The surface this nanobody covers is a patch of strands and loops, largely hydrophobic, with a glutamine and several backbone groups available for hydrogen bonding. It belongs to a PhiE125 gp8 family phage protein from Sphingomonadales, and our sequence may be just one domain of it. Every structure and every effect on binding described here is computed, not measured.

Here is the target: MQRAIVTPADMAGAALSELKSWLAITTTRDDPGLLTLLQAALDMCEAFTGLMPLVAECTEVLAPAPTWQVLRTRPVQAIRSLARRDPAGAWRDLPAAEYAVDLLADGGGRVRVPERTGNGALRVAFTAGLAAEWASLPATLRHGIVRLAADQYEQRGTITARTAPPACVVALWQPWRRMRLA

And here is the starting nanobody: QVQLVESGGGLVQAGDSLRLSCAASGRGFIFLVMGWFRQALGKEREFVAVITGIAGFTYYTDSVKGRFTISRDNAKNTVYLQMNSLKPEDTAVYYCARIRVLLLGKPITEKDADYWGQGTQVTVSS

Predicted complex (target, then binder):
Amino acid sequence: MQRAIVTPADMAGAALSELKSWLAITTTRDDPGLLTLLQAALDMCEAFTGLMPLVAECTEVLAPAPTWQVLRTRPVQAIRSLARRDPAGAWRDLPAAEYAVDLLADGGGRVRVPERTGNGALRVAFTAGLAAEWASLPATLRHGIVRLAADQYEQRGTITARTAPPACVVALWQPWRRMRLA
Amino acid sequence: QVQLVESGGGLVQAGDSLRLSCAASGRGFIFLVMGWFRQALGKEREFVAVITGIAGFTYYTDSVKGRFTISRDNAKNTVYLQMNSLKPEDTAVYYCARIRVLLLGKPITEKDADYWGQGTQVTVSS
């Protein structure tokens, strides 16, 4: 199963400015490194919460099974299209009448394509994420992302690296984990 | 299981504004795709507007674009339909619904929803 982000979130605006304000940085010298840390913190937030923080256009490649298959990315905002891989390796769009889609109450999405439409892998194109822009992201998620990036920046010269988010970040993100279970 | 209750309907004059509300109960409101449909006397129930979960993307049927605005208040588990510049052809029973199927580029129909409110009447006189 493969997920690709077709249009990644732009962290160079408000998110970068917020991180620099936290670190009291007024120059642009470290901007490339800070952006890398922000992207890593976004990825960690998704790994921890199970929710993609910022809206992106995504694809996922699914097995050629005729059963309902759940997308790994949450929350799904809308499904755009499905394609099937033909024998020559090209992706061919399926007519909307040839598949079913379902948006789940936990924010997930699932698709089903009957076996009669072929036996190649499926590619689902969809939009997913909690917030369309940084400013709209819930504050506890924003604060955790900025704090994690700042912590990594301040630790970039140390001998040991952390393998889990700091306790203060976990406290900010933990309630979002529980919403999946509710 | 989601329960939906509409309110805010009534009798208004052409050109007036009206705001409909839909209170949702149940878990996971922030992830639900919510919409409004309407049914005029003797006609099929038609799509009006939809708003996606917490990200809040909106889509409208052509006849209401620029006049109607769908919004949501996730703290109150409520969806709104602000209807401006009302016309007699907007007269209908308006239904709040949870949209189960949202496929971009495809018309939304009542078959795409799985939970419905009881409806609220909107009457626009000339």

Numbering runs sequentially along each chain, without an antibody scheme. In CDR1, F31 rests against target L51, P75, D106 and G107. CDR2 gathers around target Q77 and L130, while CDR3 pairs its backbone with target I79 and L103. Each candidate is made from, and compared with, the best design so far, which we call the parent sequence.

We begin with R98F and L102M, and computed binding goes down. Binder R98 hydrogen-bonds to the backbone of target L103, whereas phenylalanine can only lean against that residue. Methionine keeps the leucine's contacts with target A78 and I79. The lost bond may matter, but neither substitution is tested alone.

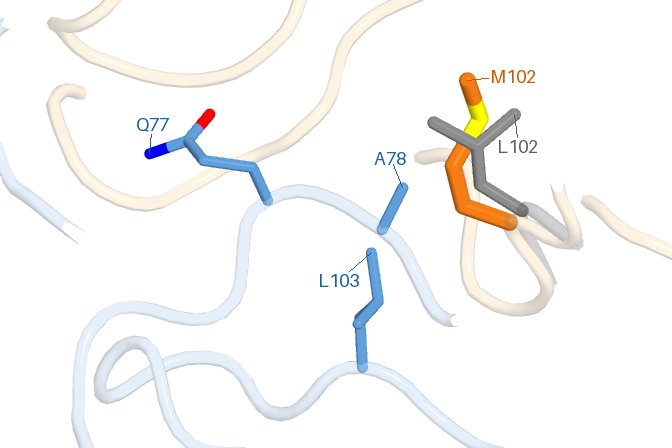
L102M beside target Q77, A78 and L103, with the old side chain gray, the new one orange and target residues blue. Only one of the repeated predictions is pictured each time, with dashes for its possible hydrogen bonds; some don't hold up in repeat predictions, and the text doesn't count them.

The next candidate, L32Y with F57N, comes out far behind in the prediction. In the parent sequence, L32 touches target A105, and F57 lies across target V55, Q77 and A132. The model cannot place this candidate reliably, so we can only suspect that a small polar amide is a poor replacement for that ring.

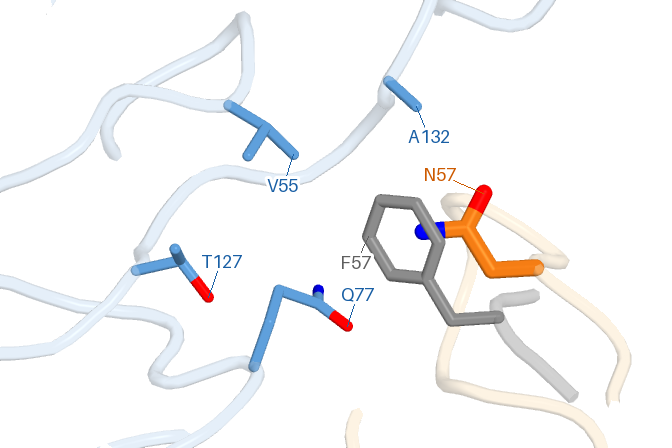
F57N with target V55, Q77, T127 and A132.

With L32F and I54T, the modelled interface improves. Phenylalanine touches target A105 as leucine does. Threonine keeps the contact with target L130 and adds hydrogen bonds to its backbone and to target Q77, although binder R98 loses its own bond. The new hydroxyl plausibly helps by satisfying polar groups that isoleucine cannot. Both substitutions enter the parent sequence.

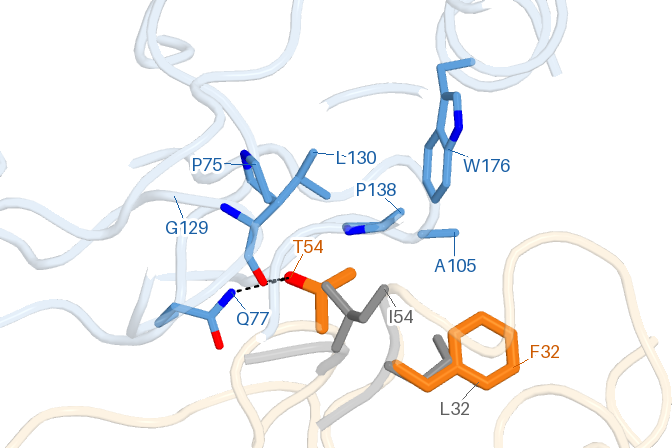
I54T and L32F with target Q77, A105, G129 and L130.

Combining L102F and L104V leaves computed binding about level. Both leucines touch target A78 and bond to the backbone of target I79. F102 keeps only the A78 contact, while V104 keeps its backbone bond and rests against target R80. These hydrophobic replacements seem tolerated together, but neither is carried forward.

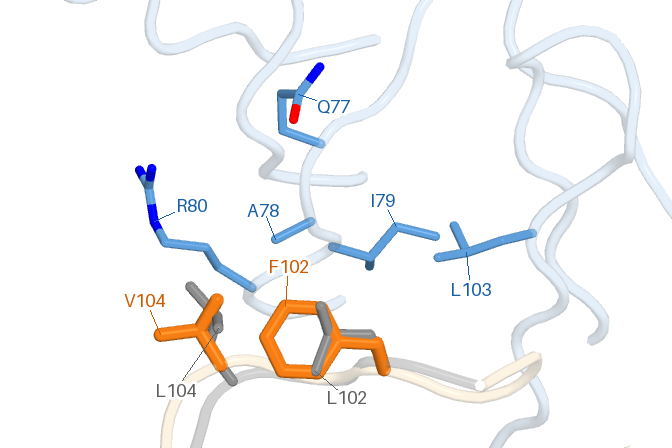
L102F and L104V with target A78, I79 and R80.

F32I together with L102Q makes the nanobody much less likely to bind, by the model. Position 32 lets go of target A105, and position 102 of target A78 and I79, with neither finding a stable new partner. A polar glutamine may be unwelcome against that alanine, though the lost ring at 32 could also contribute.

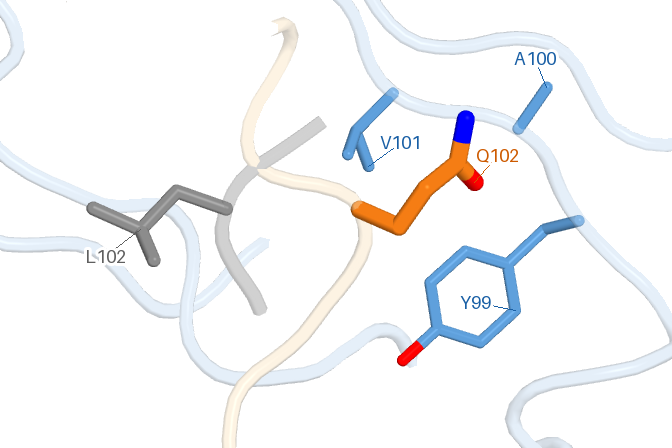
L102Q, with the old binder laid onto the new pose, near target Y99, A100 and V101.

Now take L104G alone, which comes out behind in the prediction. The backbone bond to target I79 survives, but glycine has no side chain to set against target A78. Backbone pairing apparently needs some hydrophobic support here, and glycine may also loosen the loop.

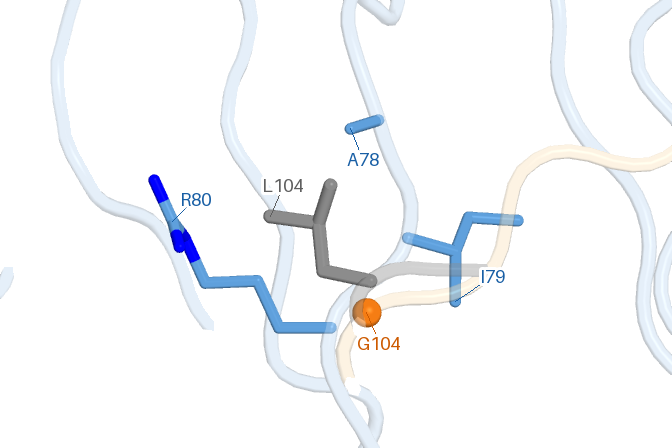
L104G with target A78, I79 and R80.

For F32Y plus V33I, the prediction is roughly a tie. Tyrosine does not hold the phenylalanine's contact with target A105, while isoleucine takes over the valine's contact with target L103. So the A105 contact looks dispensable in this setting, and the parent sequence stands.

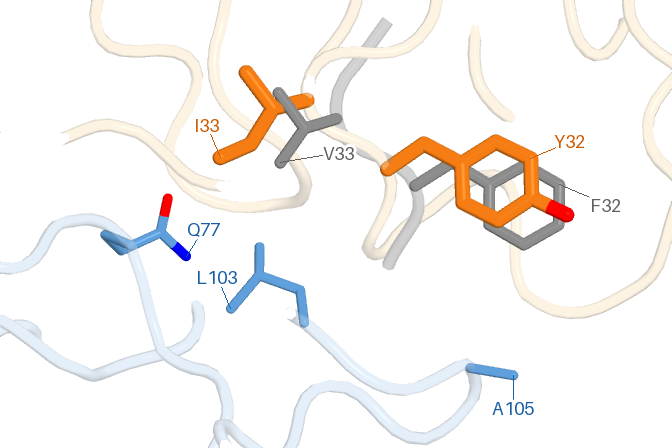
V33I and F32Y with target Q77, L103 and A105.

Next comes L103I in the binder, and computed binding goes up. Isoleucine meets the same target residues as leucine: I79, Y99 and V101. Branching closer to the backbone may fit this hydrophobic patch better, but the contacts themselves do not explain the gain. I103 joins F32 and T54 in the parent sequence.

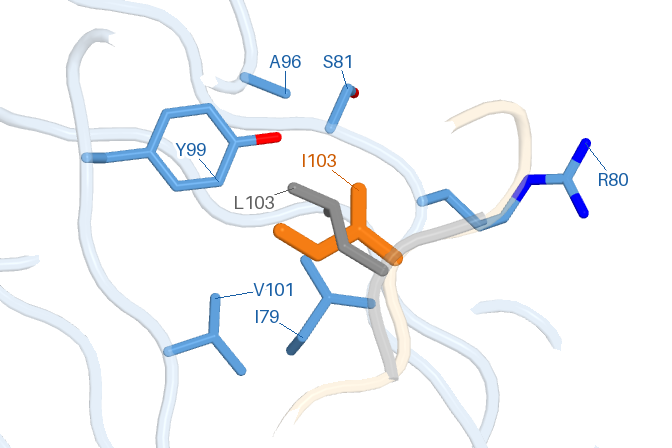
Binder L103I with target I79, Y99 and V101.

With F57W, the modelled interface deteriorates. Tryptophan still covers target V55 and Q77 but trades target A132 for T127, and binder T52 no longer packs against Q77. The larger ring perhaps disturbs how CDR2 sits.

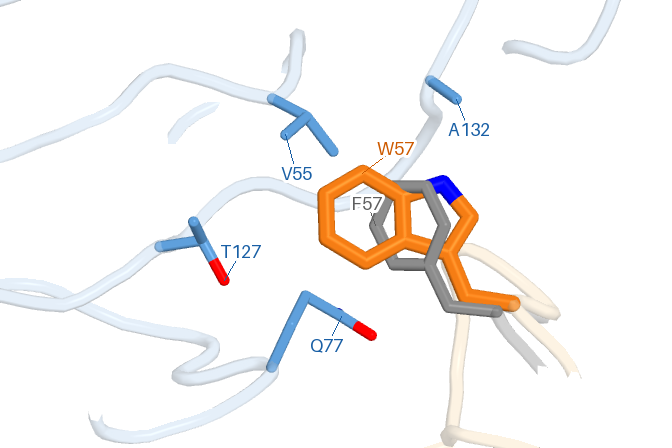
F57W with target V55, Q77, T127 and A132.

A candidate carrying G28N and T54M is about as likely to bind as the parent sequence, by the model. Where glycine only grazes target A105, asparagine hydrogen-bonds to its backbone. Methionine gives up threonine's bonds to target Q77, G129 and L130 but reaches target P138. Gains and losses may cancel, and neither substitution is kept.

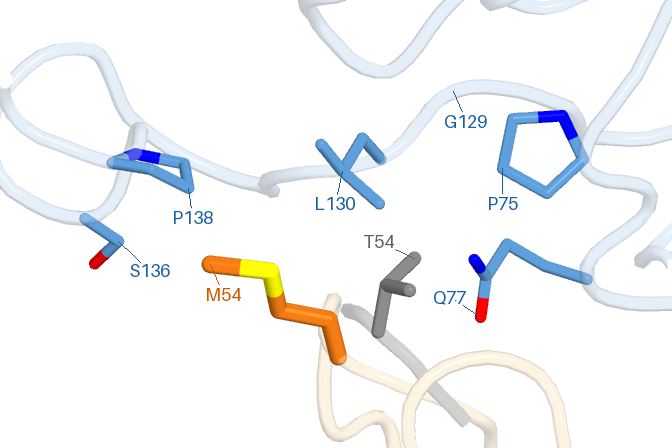
T54M with target Q77, G129, L130 and P138.

Pair G56R with V101I, and computed binding drops sharply. Glycine brushes target Q77, whereas arginine skims target V55 and E57 without forming a salt bridge. Binder position 101 still touches the target's own V101. Since binder T54 loses its bond to target L130, and binder A55 its hold on Q77, a displaced CDR2 is a reasonable suspect.

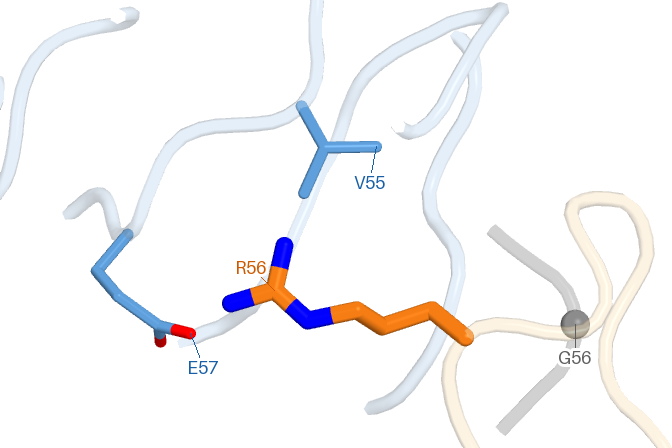
G56R, with the old binder laid onto the new pose, near target V55 and E57.

T54I with G56Y lands far behind in the prediction. Isoleucine stays against target L130 but cannot make threonine's hydrogen bonds, and tyrosine finds no lasting contact where glycine lightly meets target Q77. The loop may need glycine's small size or backbone freedom, although we cannot separate that from the missing hydroxyl.

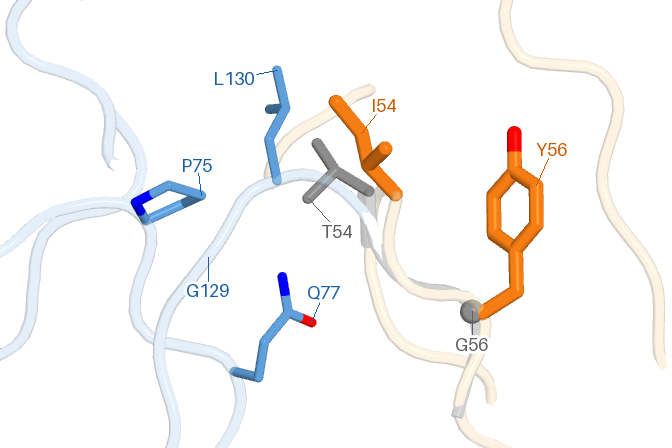
T54I and G56Y with target Q77, G129 and L130.

On its own, T54V lowers computed binding. Valine has nearly the shape of threonine, with a methyl in place of the hydroxyl. It keeps the packing against target L130 and loses the bonds to target Q77 and the backbone of G129 and L130. That is good reason to think the hydroxyl matters in a side chain this small.

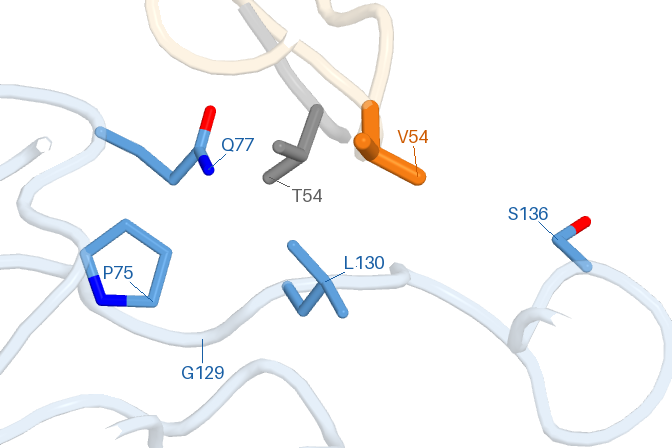
T54V with target Q77, G129 and L130.

T54M by itself leaves the modelled interface about as good as before. Those same hydrogen bonds disappear, but the longer side chain spans target L130 and P138, and binder G53 gains a backbone bond to target Q77. Methionine seems to recover what valine cannot. The parent sequence retains threonine.

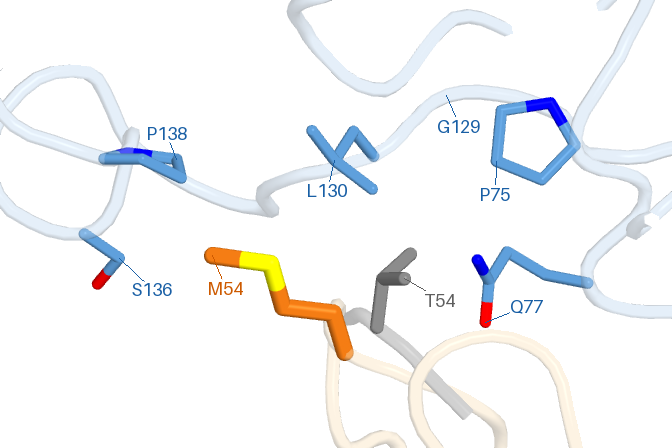
T54M with target Q77, L130, S136 and P138.

When T52V accompanies L102F, the modelled interface deteriorates badly. Valine still touches target Q77 but lacks threonine's hydrogen bond to it, and binder A55 and F57 also lose interactions with that glutamine. Phenylalanine preserves the leucine's contacts with target A78 and I79. Since L102F is tolerated in an earlier pairing, suspicion falls mainly on position 52.

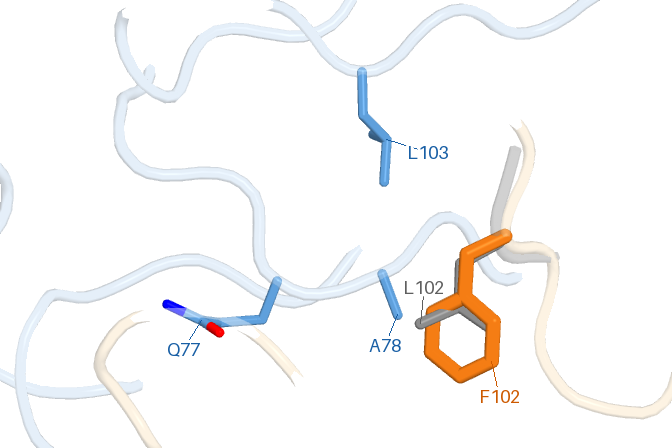
L102F with target Q77, A78 and L103.

R100K and L102A give a candidate that the model finds far less likely to bind. The backbone bonds to target L103 and I79 persist, but alanine falls short of target A78. Binder D114 also ends up close to target D102, like charge against like. Lost packing and repulsion could both contribute.

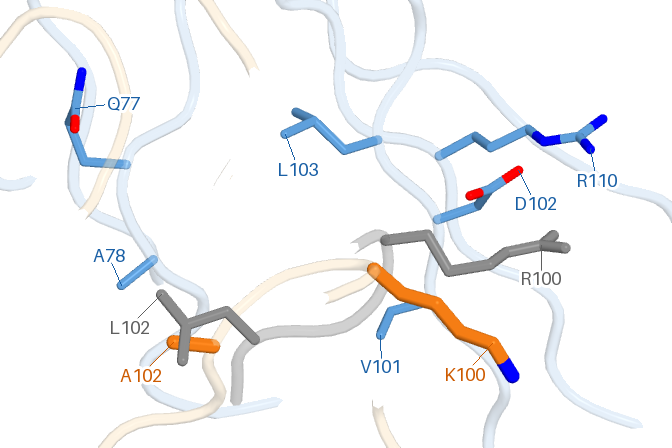
L102A and R100K with target A78, D102 and L103.

With V33L and G56R, computed binding falls steeply. The original valine only grazes target Q77 and L103, and the glycine Q77. No reliable arrangement of the complex emerges, leaving us no new contacts to read. Crowding is possible, and would fit the other candidates with a large residue at 56.

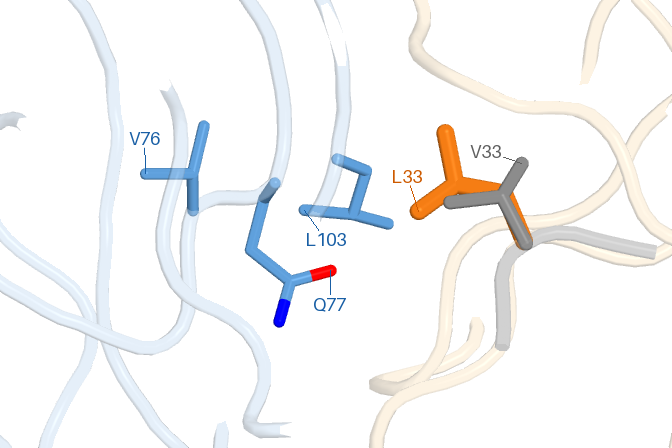
V33L with target V76, Q77 and L103.

I30L combined with T54Y comes out about even in the prediction. Position 30 moves from target M179 to W176. Tyrosine exchanges threonine's hydrogen bonds for one to the backbone of target S136, and lies against target L130, A131 and P138. Again, longer reach may compensate, but neither substitution is adopted.

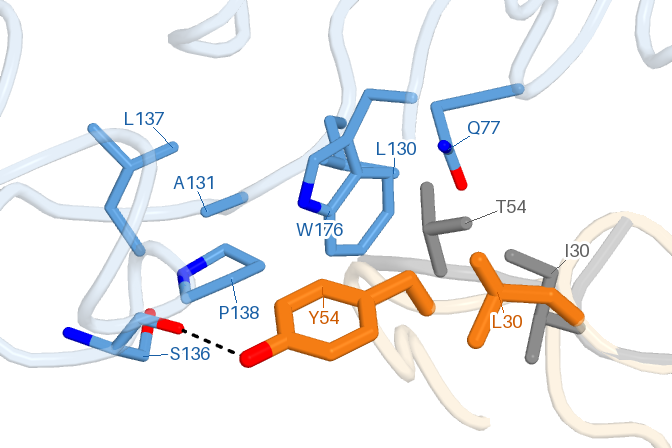
T54Y and I30L with target L130, A131, S136, P138 and W176.

The best design overall therefore carries L32F, I54T and L103I. It comes out far ahead of the starting nanobody in the prediction, with a confidently modelled interface.

Here is its sequence: QVQLVESGGGLVQAGDSLRLSCAASGRGFIFFVMGWFRQALGKEREFVAVITGTAGFTYYTDSVKGRFTISRDNAKNTVYLQMNSLKPEDTAVYYCARIRVLILGKPITEKDADYWGQGTQVTVSS

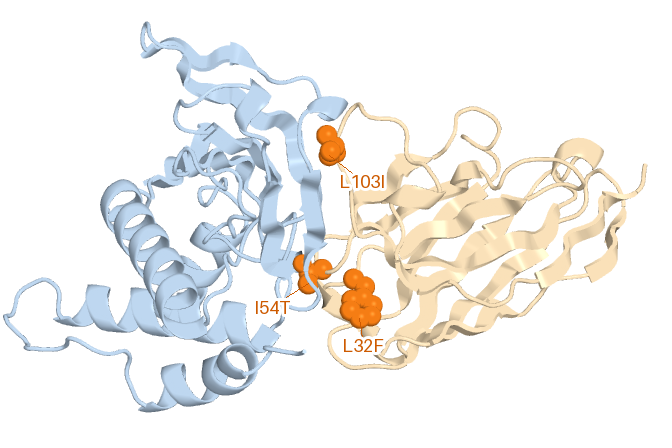
The whole complex, with the target pale blue, the binder pale orange and the side chains from L32F, I54T and L103I as orange spheres.

So what does this target want from a binder? Around target Q77 and L130, the predictions favor hydroxyls at binder positions 52 and 54, backbone bonds from A55, glycine at 56 and phenylalanine at 57. A side chain long enough to reach target P138 can stand in at 54, without a clear gain. In CDR3, they favor backbone pairing with target I79 and L103, supported by substantial hydrophobic side chains at binder 102 and 104 and isoleucine at 103. CDR1 supplies hydrophobic cover through I30, F31 and F32, though F31 is never varied and the benefit of F32 is never isolated.

The predictions argue against valine at binder 54, tryptophan at 57 and glycine at 104. With less certainty, because the evidence comes from paired substitutions, they also discourage removing the hydroxyl at 52, adding bulk at 56, and placing a small or polar side chain at 57 or 102.